The target was an N-acetylmuramoyl-L-alanine amidase from a Hyphomicrobiaceae bacterium, or possibly one domain of it: MPPPFRPLAIDAFAEAVATYAWRRPVLRVDMHHTWFPAHADWQGEPSVRAMATYHTRDRGFEDIAQHVTIAPDGLIWTGRDWNKTPASIGCNMNPGAFMFEAVGNFDIGNDELAGAQRDAVIAVIDIVQRRFALPVQALLFHREVPQTIKTCPGTSIEKLDILRAVARRRSTLLSGREGLS

The starting design was a 71-residue minibinder: DTLKEFKKMIKRYSKYPKIKKVLEEMEKTYKDSGDIKALKALFMIFKKLLREEGLKLNSAEKIAFMKLFQQ

Computed backbone of the complex, before any changes:
């Protein structure tokens, strides 16, 4: 089991998900943005550790809220034990979630989810969904919860665009496998 | 204590008049209304001013703002 606060490339994340000794069901992926740190505030491991400190000391969580944090460069930083329920959306809806936070403020007029970071976001959703045989629709944005007025994961990010990108990645990977073409 | 953290920051940045002024406006806004949209806008100005001076938030300041803006 990889230690927390370590960076993974997409391939390493896929291997970790495939080999991890899962002891709970994962039923959906929950996508958040950090809002702060934004892209310009990101400092690597110290930023992930600061989130963990805030979550445990000030929010009273048992650990950093999210299972992984996706950095602006597309590295996927480990966090909460993947067999533990994340501190995602509350309202007794956290069980069954695999939760990630994309580093940035993706509200319109701020950071843009693009490039390697966007590739990693799409990859994390796809890898987790395929590991648990979930449809692409098994994705939740924090702003979709009726009890909140939050804009998370950012007003510039449309749900349908993400779903289409995940579906396209699945299609591409299936076409590239030996014996499937 | 959010108000205590604002007072510490105002003291720390007292030699930077624009930064001090923005922090004082954030403290007033927090105390008077707690208007989160206004606080976020002031925070963006604050970060811009820090960058112009080559300054960075320390760990305590980062945690304070995470607390202020994250639930």
């Amino acid at each position: 089991m990889p230690p927390p606060f370590r960076p993974l490339a997409i391939d390493a994340f896929a291997e970790a998900v495939a080999t991890y000794a899962w002891r709970r069901p994962v039923l959906r992926v929950d996508m958040h943005h950090t809002w702060f740190p934004a892209h310009a505030d990101w400092q690597g491991e110290p930023s992930v550790r600061a989130m963990a400190t805030y979550h445990t000391r000030d929010r009273g969580f048992e650990d950093i809220a999210q299972h992984v944090t996706i950095a602006p460069d597309g590295l996927i930083w480990t966090g909460r034990d993947w067999n533990k329920t994340p501190a995602s959306i509350g309202c007794n809806m956290n069980p069954g979630a695999f939760m990630f936070e994309a580093v940035g403020n993706f509200d319109i007029g701020n950071d843009e989810l693009a490039g390697a970071q966007r590739d990693a976001v799409i990859a994390v959703i796809d890898i987790v969904q395929r590991r648990f045989a979930l449809p692409v629709q098994a994705l939740l944005f924090h702003r979709e919860v009726p009890q909140t007025i939050k804009t998370c994961p950012g007003t510039s990010i449309e749900k349908l665009d993400i779903l289409r990108a995940v579906a396209r990645r699945r299609s591409t990977l299936l076409s590239g496998r030996e014996g499937l073409s | 204590d959010t108000l205590k953290e604002f007072k510490k920051m105002i003291k720390r940045y007292s030699k930077y008049p624009k930064i001090k002024k923005v922090l004082e406006e954030m403290e007033k806004t927090y105390k008077d209304s707690g208007d989160i949209k206004a606080l976020k806008a002031l925070f963006m100005i604050f970060k811009k001013l820090l960058r112009e001076e080559g300054l960075k938030l320390n760990s305590a300041e980062k945690i304070a703002f995470m607390k202020l803006f994250q639930q």

The target's site combined loop residues, including the aromatic Trp35 and Phe36, with a helical surface where small Ala50 lay near Thr53 and Tyr54. Asp41, Arg57 and Asp58 were among its charged groups. Every structure and binding effect described here was computed, not measured. Each mutant was built from the best design so far, called the reference, and compared with it.

The first mutant changed the binder's fourth helix: Ile63 to Leu, Met66 to Leu and Phe69 to Met. The starting design could not be placed reliably on the target, so their original contacts were unknown. Together, the mutations were predicted to destabilize the complex. The mutant's placement was also uncertain, leaving no structural explanation.

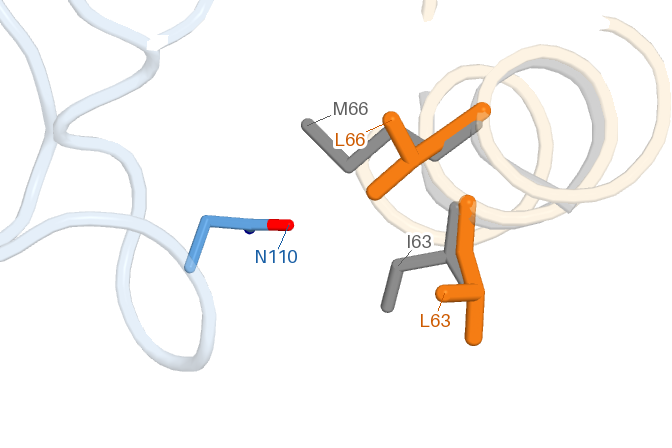
Met66 to Leu and Ile63 to Leu, with the old binder overlaid on the new pose, old side chains in gray, new ones in orange and target Asn110 in blue. Only one of the repeated predictions is pictured each time, with dashes for its possible hydrogen bonds; some don't hold up in repeat predictions, and the text doesn't count them.

Next came Phe43 to Leu in the binder's third helix and Phe65 to Met in its fourth, again with no known partners. Removing these aromatic rings was predicted to destabilize the complex. No trustworthy binding geometry emerged to show why.

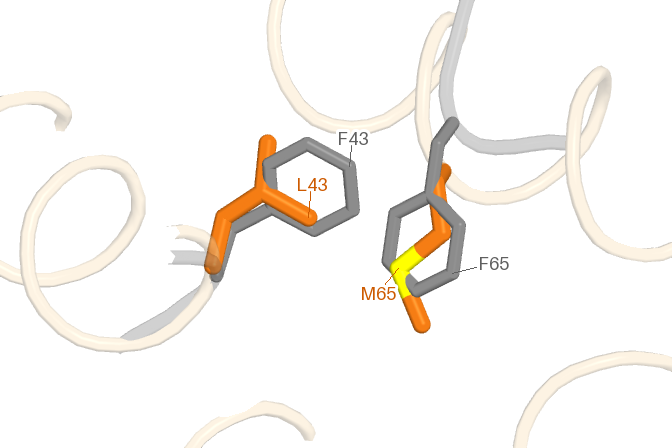
Phe43 to Leu and Phe65 to Met, with the old binder overlaid on the new pose and no target residue near enough to draw.

Another mutant combined Lys40 to Asp in the third helix with Met66 to Phe and Lys67 to Glu in the fourth, whose original contacts were equally unclear. The prediction was a less stable complex, still without a dependable pose. The starting design remained the reference.

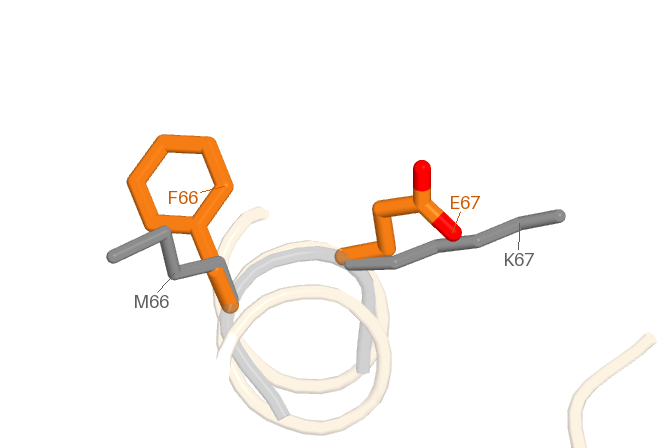
Met66 to Phe and Lys67 to Glu, with the old binder superimposed on the new pose and no target residue in range.

Lys47 to Arg in the third helix, Leu57 to Ile in the following loop and Lys62 to Met in the fourth helix were then tried on that same unplaced binder. This set was predicted to stabilize the complex and became the reference.

A definite interface now appeared. Arg47 formed a salt bridge with target Asp41, while Ile57 touched target Phe36 and made a backbone hydrogen bond to Gln43. Met62 lay against the target's Phe36, Gln43, Ser47 and Ala50. Uncharged methionine may have been easier to bury there than lysine, although no mutation could be credited individually.

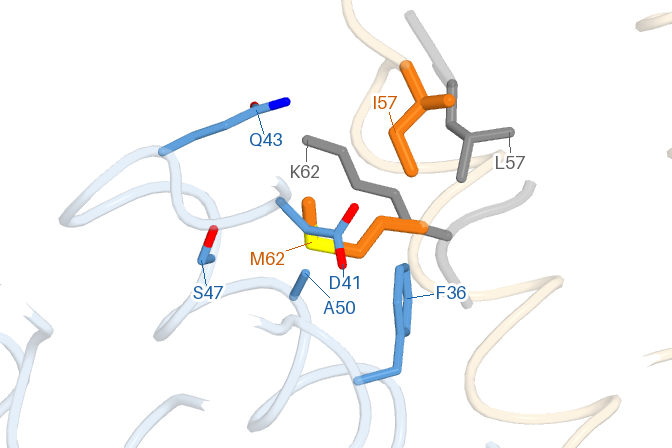
Lys62 to Met and Leu57 to Ile, with target Phe36, Asp41, Gln43, Ser47 and Ala50.

Arg47 to Ser and Met62 to Phe replaced both the partner of target Asp41 and the side chain nestled between target Phe36 and Ala50. The pair was predicted to destabilize the complex. The binder's position became uncertain again, perhaps because serine could not form the salt bridge, or because a rigid ring fitted less well than flexible methionine.

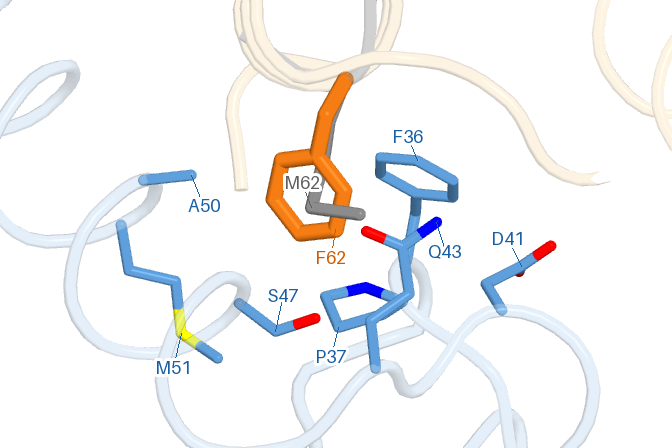
Met62 to Phe, with target Phe36, Pro37, Asp41, Gln43, Ser47, Ala50 and Met51.

Ser59 to Phe altered a fourth-helix residue that had only grazed target Pro46. On its own, this mutation was predicted to stabilize the complex, and it was kept. The ring rested on the target's Arg49, Ala50 and Thr53, probably covering surface that serine was too small to reach. Elsewhere, binder Arg47 gained contact with target Ala40 and binder Lys56 with Gln43, while Met62 traded target Phe36 for Pro46.

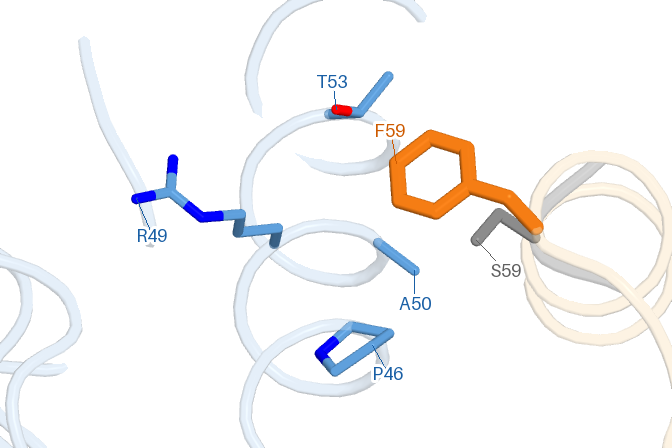
Ser59 to Phe, with target Pro46, Arg49, Ala50 and Thr53.

On the same helix, Ala60 to Glu was paired with Ile63 to Val. The alanine had no lasting partner, whereas the isoleucine touched target Ala50 and Thr53. The complex was predicted to be more stable, so both mutations were carried forward. Glu60 made a salt bridge with target Arg57, Val63 added Tyr54 to its predecessor's contacts, and binder Met62 picked up Gln43. The new charge pair, a better fit of the smaller valine, or both could have been responsible.

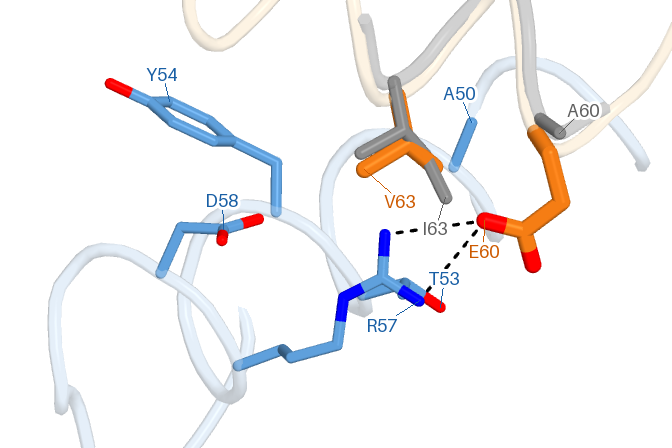
Ile63 to Val and Ala60 to Glu, with target Ala50, Thr53, Tyr54, Arg57 and Asp58.

Phe69 to Trp enlarged a ring near the binder's C-terminus that leaned on target Trp35. Predicted stability was about the same, and phenylalanine stayed. Tryptophan reached Phe36 as well as Trp35, but the wider contact brought no evident benefit.

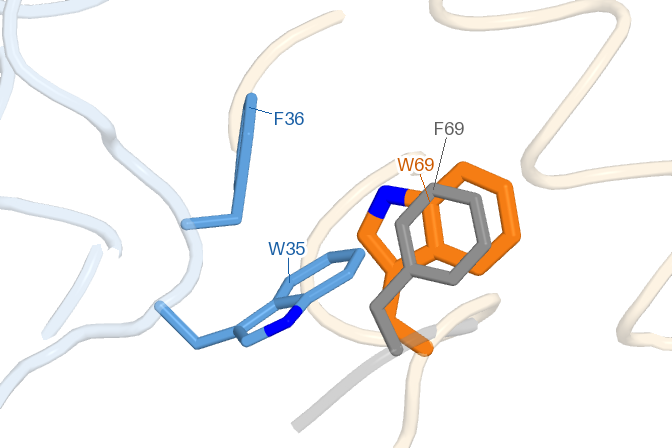
Phe69 to Trp, beside target Trp35 and Phe36.

In the binder's loop, Lys56 to Arg changed a residue lying against target Gln43. The swap was predicted to be neutral and was not adopted. Arginine kept that contact, suggesting that either long, positive side chain could serve.

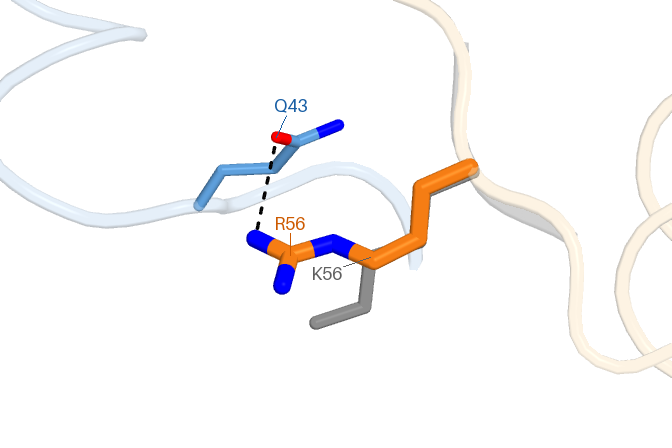
Lys56 to Arg, beside target Gln43.

Arg47 to Gln and Glu60 to Asp altered the binder's salt-bridge partners for target Asp41 and Arg57, respectively. This mutant was predicted to destabilize the complex. Gln47 still touched Asp41 but had no charge to pair with it, and Asp60, presumably too short, made no persistent contact. Either lost bridge could have accounted for the result.

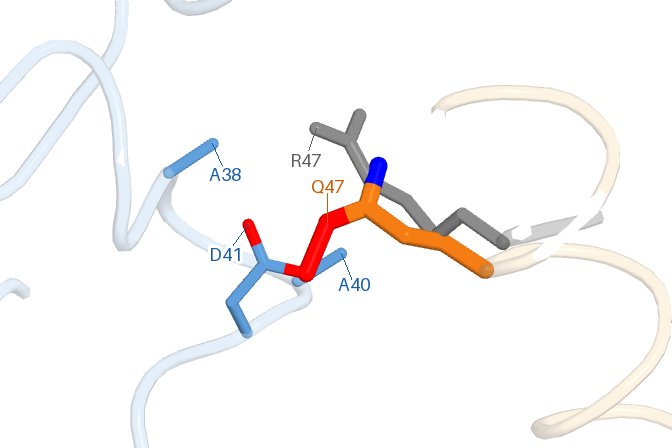
Arg47 to Gln, with target Ala38, Ala40 and Asp41.

Lys56 to Phe was then combined with Lys67 to Gln. Lys56 had touched target Gln43, while Lys67 lay along target Tyr54 and formed a salt bridge with Asp58. The predicted destabilization was large. Phe56 retained Gln43 and Gln67 retained Tyr54, but the link to Asp58 vanished. Binder Met62 also lost target Ser47, while Arg47 gained packing against Asp41. Losing Asp58 or placing a greasy ring beside polar Gln43 might have been costly, but this mutant could not distinguish them.

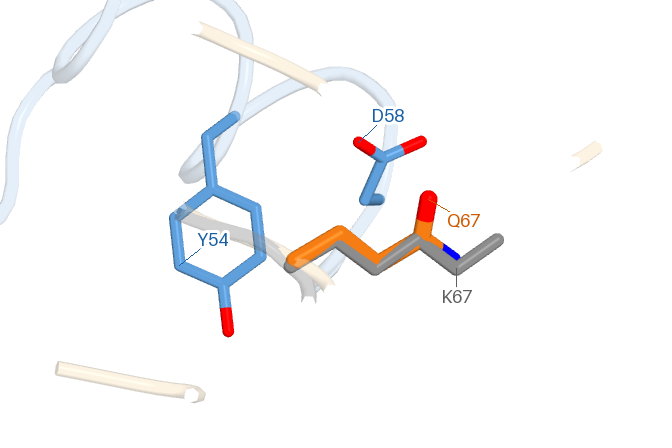
Lys67 to Gln, with target Tyr54 and Asp58.

Val63 to Tyr put an aromatic side chain where valine had met the target's Ala50, Thr53 and Tyr54. It was predicted to destabilize the complex severely, and the binder could no longer be placed with confidence. A spot that had accommodated isoleucine and valine probably lacked room for tyrosine.

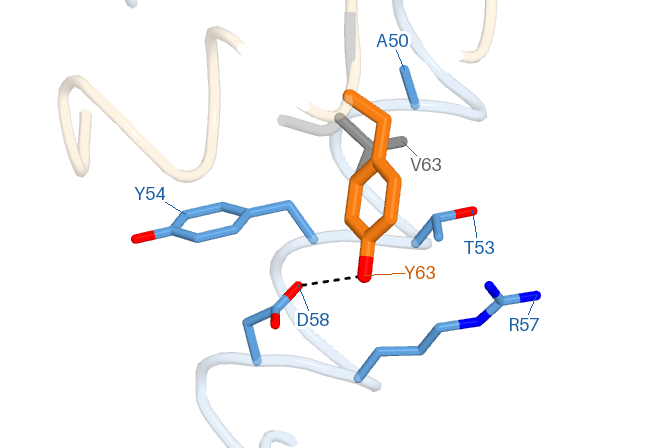
Val63 to Tyr, with target Ala50, Thr53, Tyr54, Arg57 and Asp58.

Arg47 to Lys restored the starting residue where arginine had touched target Ala40 and paired with Asp41. The reversal was predicted to stabilize the complex, giving a new reference. Lysine kept the salt bridge and packed against Asp41, while binder Phe43 and Met44 gained contact with target Trp35. Binder Lys56 and Met62 let go of Gln43 and Ser47, respectively. The slimmer charged group may have allowed the third helix to settle against Trp35. Arginine had arrived in a favorable group of mutations, yet that had not made it the best choice for its position.

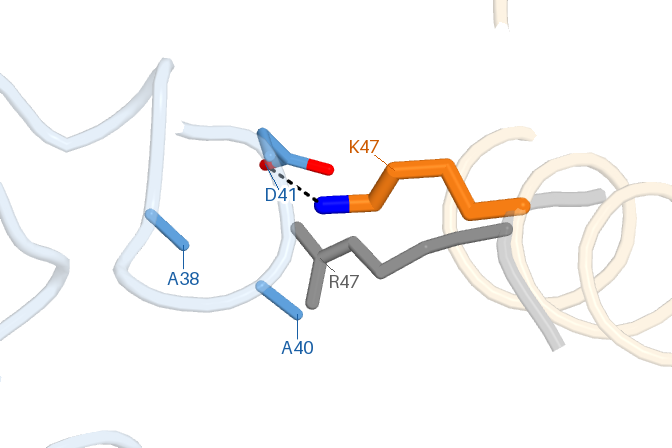
Arg47 to Lys, with target Ala38, Ala40 and Asp41.

Lys37 to Glu reversed a charge on the binder's third helix, at a position with no regular target contact. The computed stability hardly moved, and the reference stood. Glutamate found no partner either, which likely explained the indifference.

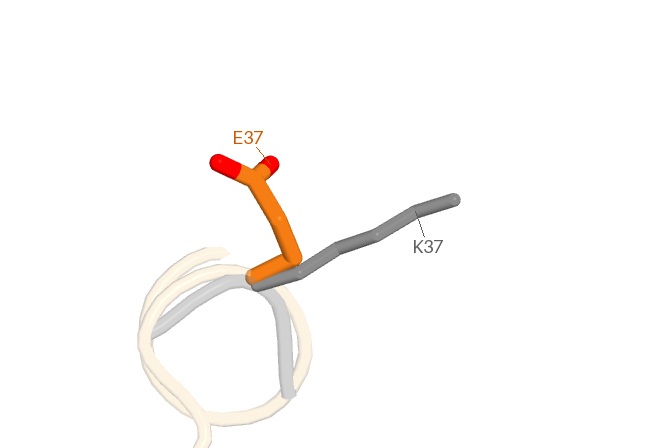
Lys37 to Glu, with no target residue close enough to show.

Ala64 to Phe added bulk at a fourth-helix position that had not consistently engaged the target. It was predicted neither to stabilize nor to destabilize the complex, and was set aside. Unlike Phe59, this ring found no target surface to rest on.

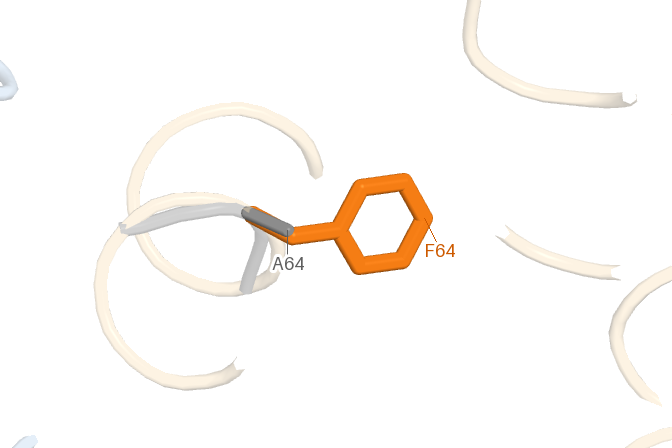
Ala64 to Phe, with no target residue within drawing distance.

Lys67 to Ser shortened the side chain that touched target Tyr54 and paired with Asp58. Predicted stability was essentially unchanged, so lysine remained. Serine contacted both residues and hydrogen-bonded to Asp58. The salt bridge itself thus seemed dispensable, and the earlier penalty with Gln67 may have come from losing Asp58 altogether or from the accompanying Phe56.

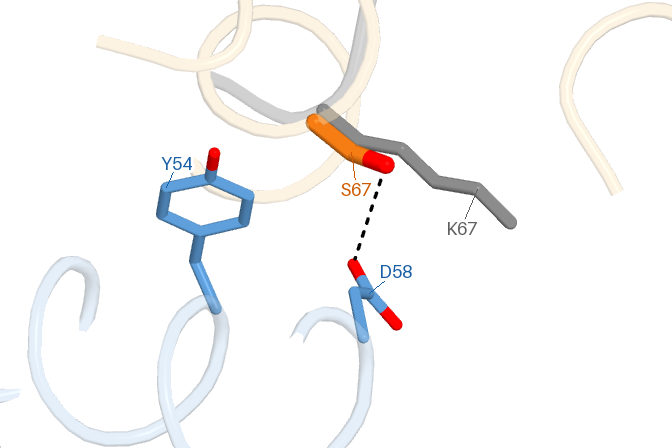
Lys67 to Ser, with target Tyr54 and Asp58.

The best design overall was the reference established by Arg47 to Lys. It differed from the start by Leu57 to Ile, Ser59 to Phe, Ala60 to Glu, Lys62 to Met and Ile63 to Val, and was predicted to form a far more stable complex with a confidently modelled interface.

Its sequence was: DTLKEFKKMIKRYSKYPKIKKVLEEMEKTYKDSGDIKALKALFMIFKKLLREEGLKINFEEMVAFMKLFQQ

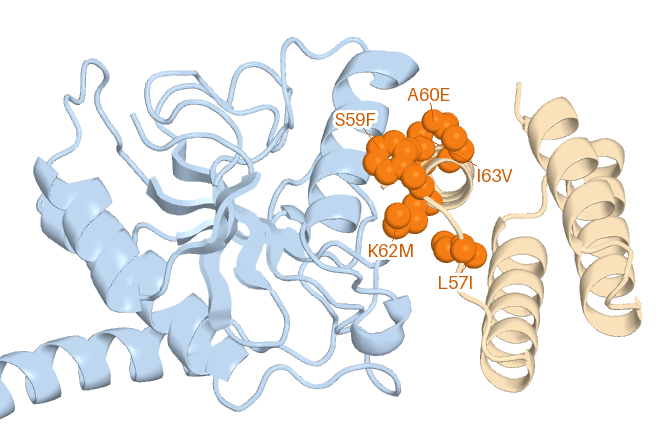
The whole final complex, with the target in pale blue, the binder in pale orange and side chains that differ from the start as orange spheres.

The predictions favored a binder that covered the target's aromatic loop and neighboring helix with mostly hydrophobic side chains. Binder Lys40, Phe43, Met44, Phe69 and Gln71 surrounded target Trp35, while Phe43, Ile57, Phe65 and Met66 met Phe36, and Ile57 added its backbone hydrogen bond to Gln43. Around target Ala50, the preferred combination was an aromatic ring at binder position 59, flexible methionine at 62 and compact valine at 63, with Met66 also reaching target Met51 and Tyr54.

Around that core, the predictions favored complementary polar groups: lysine over arginine at 47 for target Asp41, glutamate at 60 to reach Arg57, and a residue at 67 able to pair with or hydrogen-bond to Asp58. They argued against a bulky ring at 63 and, less directly, against phenylalanine at 56 or 62 and against giving up those polar links. Extra bulk or reversed charge at positions out of contact with the target offered no predicted gain.